The target is a bacterial YdeI/OmpD-associated family protein.

Target sequence: MAPTSPRRKRPRYPMPTFIEDALVETKLMAVYKSRPPYQQNDFTGWIARAKREDTRQSRLTQMLNELERGDTYMKMAWRRKSQ

Starting minibinder: RVEEIVDILEENYNLEELREIAYYMAGYAYGDMDPDEVKEMLESHDLNDRENLRSFFKRILTIYLGEDQ

In silico complex, binder last:
């Protein structure tokens, strides 16, 4: 089977209310929206897919910390383009 | 297992080869991105560093093979 499907459409994950509330409360919504689209979708989907509440909160906390740092994504080094 | 696959990749390919593999795998995992977007993503993660590259492979394989719980 050919591995070259031209485009694999990733699911769009609508933002759950608890994530939206956290971003508003921490004033990080603008920072979140400034991230590349793949990161926004990955964060939301990753947090929402947690089956345990403690895992979900841990993932949420991690996203918020990474947004505050500005130089990481999913514990990976990440650098925004120089301005 | 994702870690075992990454270990095998690191055992069989040098850093330059691994970055090339990462480009193709990322394009496969993020199929809604065009080649220029994939290239920019790889550049933003500083994949000249082996630890960064390893972490990136683990992320890409997790996406491709299934989702973490």
């Amino acid at each position: 089977m050919a591995p070259t499907s031209p485009r694999r459409k990733r699911p769009r994950y609508p933002m759950p209310t608890f994530i939206e509330d956290a971003l508003v409360e921490t004033k990080l919504m603008a920072v979140y929206k400034s991230r590349p689209p793949y990161q926004q979708n990955d964060f939301t989907g990753w947090i929402a897919r947690a089956k345990r509440e403690d895992t979900r909160q841990s993932r949420l906390t991690q996203m918020l910390n990474e947004l505050e740092r500005g130089d990481t994504y999913m514990k990976m080094a990440w650098r925004r383009k120089s301005q | 297992r994702v870690e075992e696959i990454v270990d095998i990749l690191e055992e069989n390919y040098n850093l330059e080869e691994l970055r090339e593999i990462a480009y193709y795998m990322a394009g496969y995992a993020y199929g809604d991105m065009d080649p220029d977007e994939v290239k920019e993503m790889l550049e933003s993660h500083d994949l000249n560093d082996r630890e960064n590259l390893r972490s990136f492979f683990k992320r890409i394989l997790t996406i491709y093979l299934g989702e973490d719980q």

All structures here are models, and the effects on binding are estimates that no experiment has tested.

Q: Would the D34S variant be predicted to bind the target less well than the starting design?

A: No, about as well. Neither aspartate nor serine at this binder loop position makes a steady target contact. The starting design remains the incumbent.

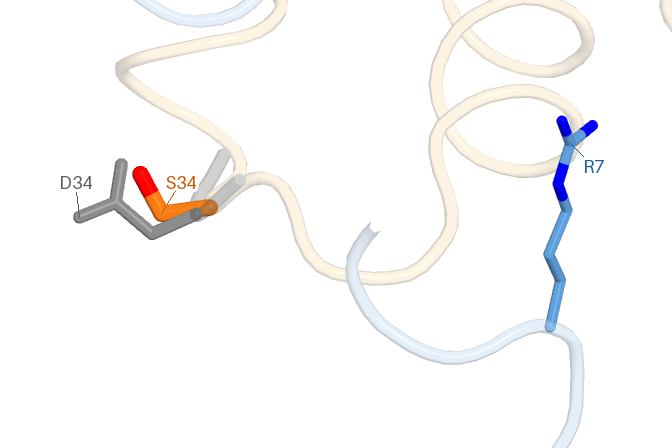
D34S near target Arg7, with the old side chain gray, the new one orange and target residues blue. Only one of the repeated predictions is pictured each time, with dashes for its possible hydrogen bonds; the discussion ignores those that don't recur across predictions.

Q: Is predicted binding enhanced by the F56W variant?

A: No, diminished, and the mutation is dropped. Phe56, in binder helix 4, packs against target Met76. The larger tryptophan may not fit there, though the variant yields no reliable pose to confirm this.

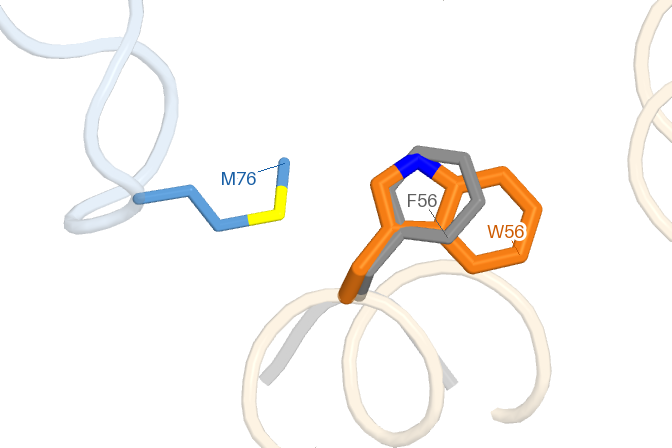
F56W with target Met76.

Q: Classify the Y30M/N52H variant as affinity-enhancing, affinity-reducing or neutral in the model.

A: Affinity-reducing, so the incumbent stays. The binder's loop residue Tyr30 lies against target Arg10, Tyr38 and Asp42 and hydrogen-bonds to Asp42, while its Asn52 only grazes target Ala77. Losing the tyrosine's ring and hydroxyl is a plausible cause, but the new pose is uncertain and the mutations are not separated.

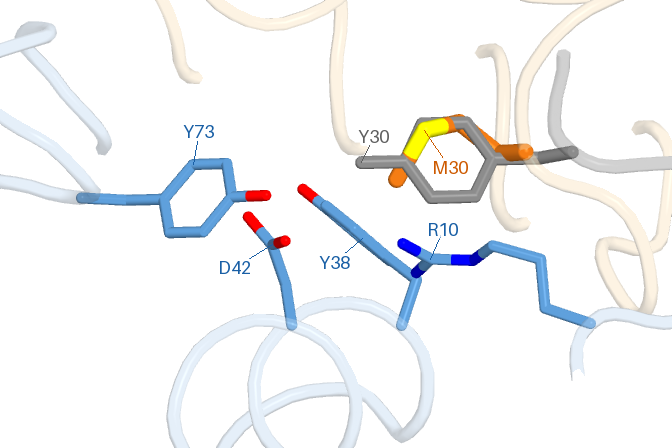
Y30M with target Arg10, Tyr38, Asp42 and Tyr73.

Q: Would the Y30Q/G31Y/E67W variant be expected to bind less well than the incumbent?

A: Yes, less well, and it is discarded. The binder again loses the Tyr30 ring, and bulky aromatics replace Gly31, which skims target Pro6 and Arg8, and Glu67, which has no steady partner. Without a dependable pose, Tyr30 is only a suspect.

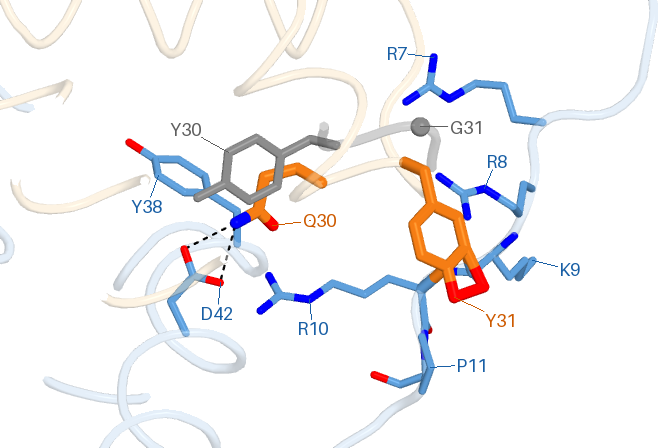
Y30Q and G31Y with target Arg7 through Pro11, Tyr38 and Asp42.

Q: Is modeled binding enhanced by the S44G/D46K/R59F variant?

A: Yes, enhanced, and it becomes the incumbent. In binder helix 4, Arg59 formed a salt bridge with target Asp42 and packed on Met74 and Met76. Phe59 instead rests against Asp42, Trp46 and Met74. Binder Lys46 reaches target Ala77, where the aspartate had no steady contact, while Gly44 loses the serine's hydrogen bonds to target Trp78 and Arg79.

Elsewhere, binder Asn52 and Gln69 gain hydrogen bonds to the backbones of target Ala77 and Arg52, respectively, and binder Ser55 meets target Lys75. An aromatic ring may suit the largely nonpolar patch, but no single mutation can be credited.

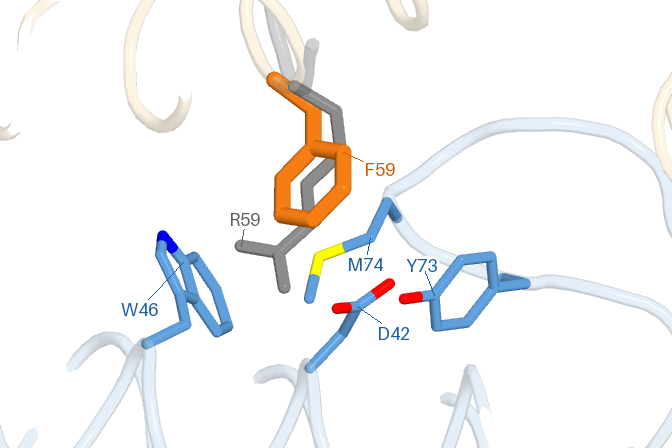
R59F with target Asp42, Trp46, Tyr73 and Met74, the old binder overlaid on the new pose.

Q: Is the S55A/I63K variant predicted to be affinity-enhancing, affinity-reducing or neutral?

A: Neutral, so neither mutation is kept. In binder helix 4, Lys63 forms a salt bridge with target Asp42 where isoleucine had no steady contact, while Ala55 trades packing on target Lys75 for a light touch on Met76. The pose shifts: binder Phe59 gains target Tyr73 and Met76, but binder Asp32 loses target Arg10, and binder Lys46 and Asn52 lose Ala77. Gains and losses may cancel.

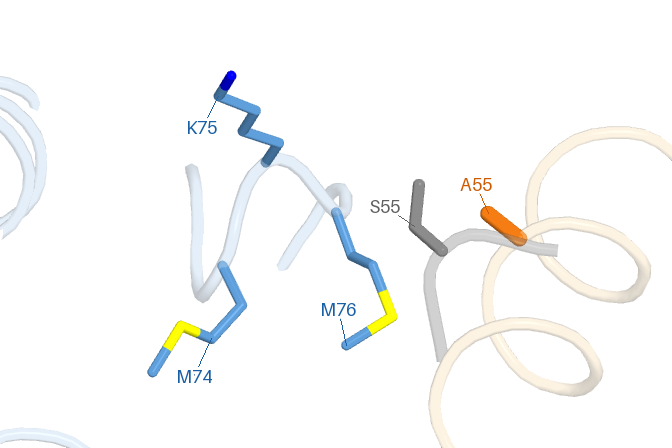
S55A with target Met74, Lys75 and Met76.

Q: Would the I8A/E20A/D36Q variant bind less well than the incumbent in the model?

A: Yes, less well, and it is set aside. These positions, in binder helices 1, 2 and 3, have no steady target contacts, and the variant cannot be placed with confidence. The contacts do not explain the loss.

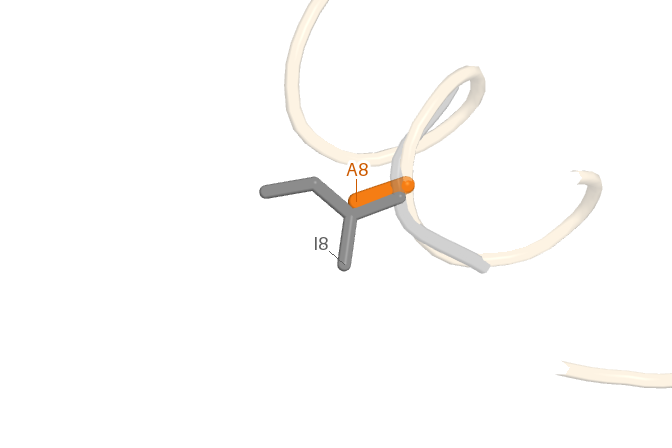
I8A overlaid on the earlier pose, with no target residue close enough to draw.

Q: Is predicted binding enhanced by the L47V/I63K variant?

A: Yes, enhanced, and both mutations carry forward. Binder Lys63 again pairs with target Asp42, supplying the positive partner that acid lost with R59F. In the binder loop, Val47 gives up leucine's faint contact with target Met76. Binder Phe59 adds target Tyr73 and Met76, and binder Lys46 moves from target Ala77 to Arg79, while binder Asn52 and Ser55 lose their contacts with Ala77 and Lys75. The salt bridge probably helps, but it also appears in the neutral S55A/I63K variant, so context seems to matter.

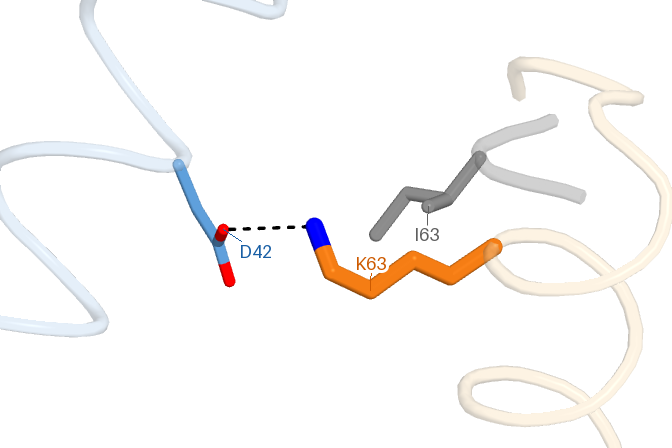
I63K with target Asp42.

Q: Classify the E67I variant's computed effect as affinity-enhancing, affinity-reducing or neutral.

A: Affinity-enhancing, making it the incumbent. Neither side chain at this binder loop position holds a steady target contact. The gain belongs to this one mutation, but the contacts offer no reason for it.

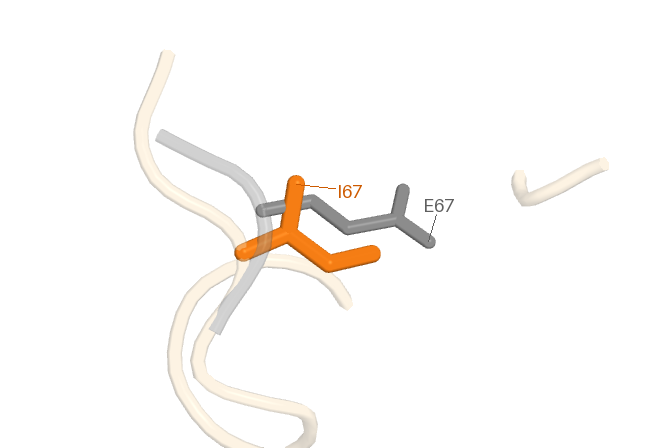
E67I, the old binder overlaid on the new pose, with no target residue close enough to draw.

Q: Would the E40D/S55A variant be expected to bind less well than the incumbent?

A: No, it would bind better, and both mutations are kept. In binder helix 3, Glu40 packed against target Lys81, and Asp40 retains that contact while adding a salt bridge. The shorter acid may position its charge better. Binder residue 55 brushes target Met76 either way, so the charge pair is the likelier explanation, though it is not tested alone.

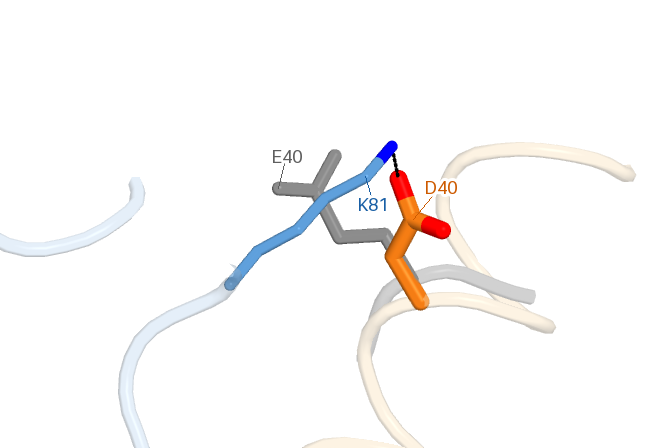
E40D with target Lys81.

Q: Is modeled binding enhanced by the Y24R/K46G/D49N variant?

A: No, essentially unaltered, and the incumbent stands. Binder positions 24 and 49 have no steady target contact before or after. Gly46 loses the lysine's packing on target Arg79 but also removes a positive charge beside another, which may compensate.

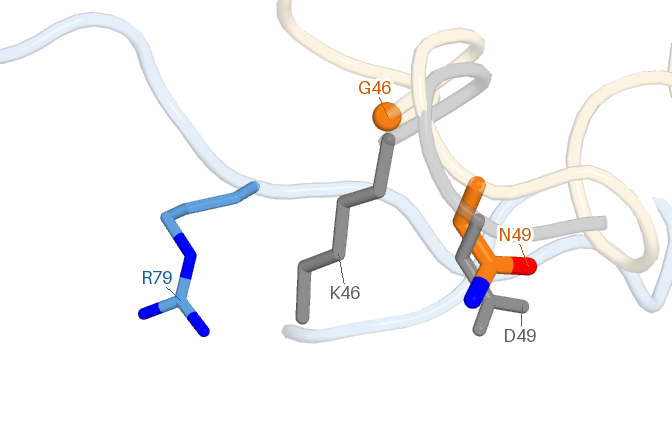
K46G and D49N with target Arg79.

Q: Is the E17Q variant predicted to be affinity-enhancing, affinity-reducing or neutral?

A: Neutral, and it is not adopted. It removes a charge from binder helix 2, at a position where neither residue steadily engages the target.

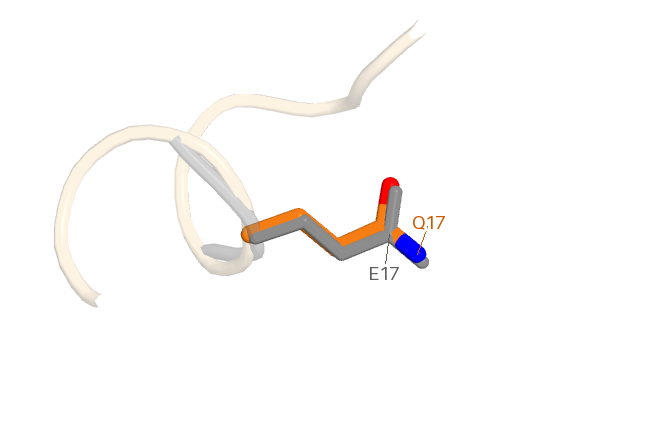
E17Q, with no target residue close enough to draw.

Q: Would the I8A/F57L/K58I variant be predicted to bind less well than the incumbent?

A: No, it would bind better, and it takes over as the incumbent. Binder position 8 in helix 1 and positions 57 and 58 in helix 4 make no steady target contacts in either design. A change in the binder's own packing is possible but unproven. I8A also belongs to an earlier losing variant, so its effect evidently is not decisive in every setting.

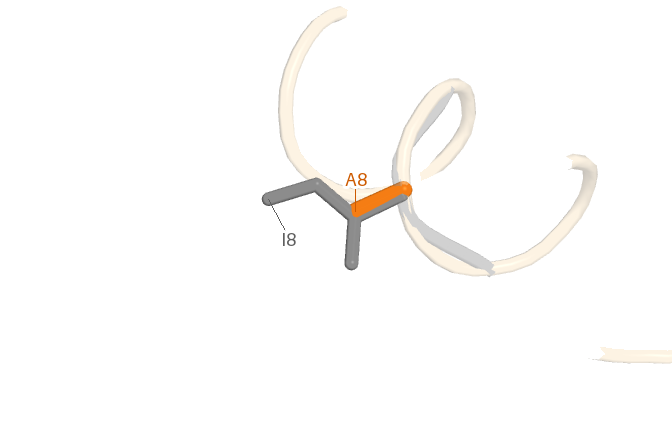
I8A, the old binder overlaid on the new pose, with no target residue close enough to draw.

Q: Is computed binding enhanced by the Y28D/A29I/F59I variant?

A: No, greatly diminished, and it is rejected. Binder Phe59 spans target Tyr73, Met74 and Met76, whereas Ile59 reaches only Met76. Binder Asp68 also loses its salt bridge with target Arg59. In binder helix 2, position 28 stays out of contact, and position 29 swaps a glancing touch on target Arg8 for one on Arg10. A short branched side chain probably cannot cover the patch as the ring does, though the other mutations may contribute.

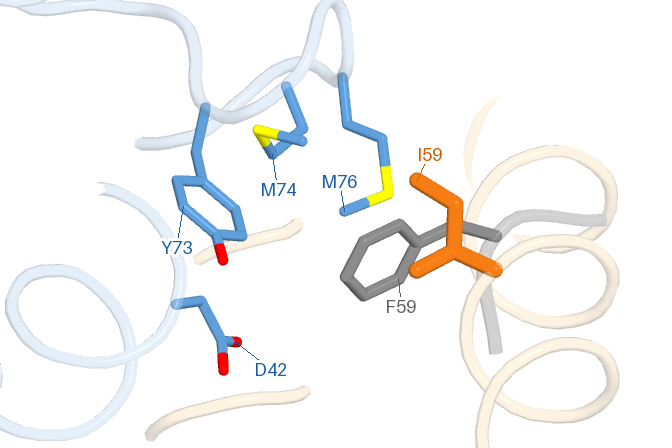
F59I with target Asp42, Tyr73, Met74 and Met76.

Q: Classify the Y28M/A55E/Y64H variant as affinity-enhancing, affinity-reducing or neutral in the model.

A: Neutral, leaving the incumbent in place. Binder positions 28 and 64 have no steady target partners either way. Glu55 merely grazes target Met76, as alanine does, suggesting that this edge position tolerates varied side chains.

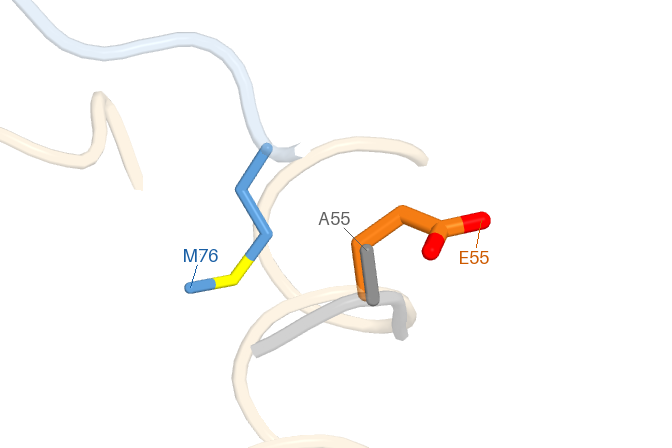
A55E with target Met76.

Q: Would the Y30W/G44A/K63R variant be expected to bind less well than the incumbent?

A: Yes, far less well, and it is dropped. Binder Trp30 keeps the tyrosine's contact with target Tyr38 and hydrogen bond to Asp42, but packs on Arg10 in place of Asp42. Binder Arg63 preserves the Asp42 salt bridge while bringing its charge near target Arg10. Position 44 hydrogen-bonds backbone to backbone with target Arg79 as either glycine or alanine. Crowding and repulsion around Arg10 are plausible causes, but their shares are unknown.

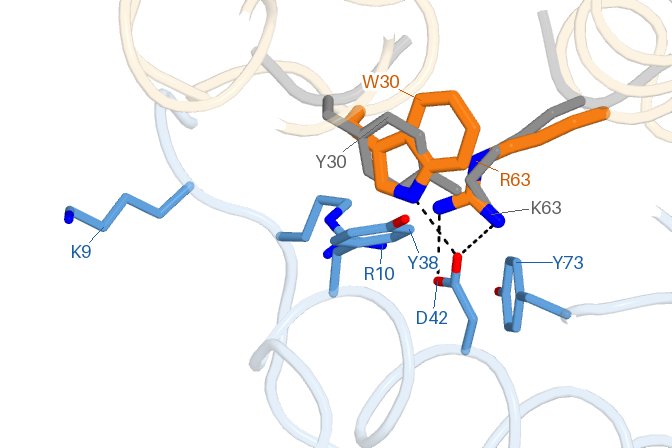
Y30W and K63R with target Lys9, Arg10, Tyr38, Asp42 and Tyr73.

Q: Is predicted binding enhanced by the M41A/K46R/N52Y variant?

A: No, diminished, so the incumbent stays. In binder helix 3, Ala41 still touches target Tyr38 but offers less surface than methionine. Binder Arg46, like the lysine, lies against the like-charged target Arg79. Binder Tyr52 packs on target Ala77, which asparagine only skimmed, yet binder His45 loses target Met76. Thinner packing around helix 3 may outweigh the new contact.

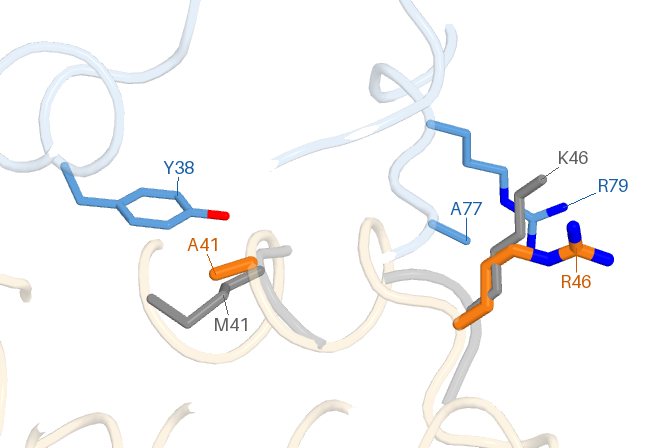
K46R and M41A with target Tyr38, Ala77 and Arg79.

The best design overall is the I8A/F57L/K58I variant, which also inherits S44G, D46K, R59F, L47V, I63K, E67I, E40D and S55A. It is predicted to bind far better than the starting design, with a confidently modeled interface.

Final minibinder: RVEEIVDALEENYNLEELREIAYYMAGYAYGDMDPDEVKDMLEGHKVNDRENLRAFLIFILTKYLGIDQ

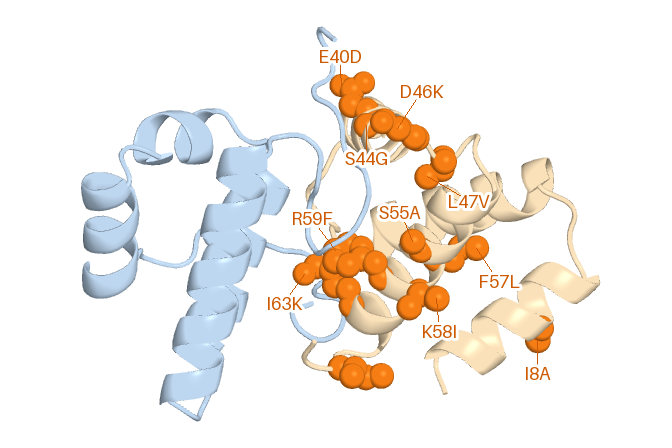
The final complex, with the target pale blue, the binder pale orange and side chains that differ from the start as orange spheres.

The predictions favor a binder that covers two target patches. Around target Tyr38 and Asp42, they favor a hydrogen-bonding tyrosine at binder position 30, methionines at 33 and 41, and lysine at 63 to pair with the acid. Against target Tyr73, Met74 and Met76, they favor phenylalanine at 59, with another at 56 on Met76. Binder His45 links the patches, hydrogen-bonding to target Tyr38 and the Ala77 backbone while packing on Tyr73, Met76 and Trp78, though no variant tests it.

At the edges, the favored design offers acids to the target's basic residues: Asp40 for Lys81, and Asp68 for Arg49 and Arg59. Binder Gly44 makes a backbone hydrogen bond with target Arg79.

The predictions disfavor tryptophan at binder position 56. With less certainty, because the mutations come in groups, they also disfavor replacing Tyr30, shrinking Phe59 or Met41, and placing an arginine near target Arg10.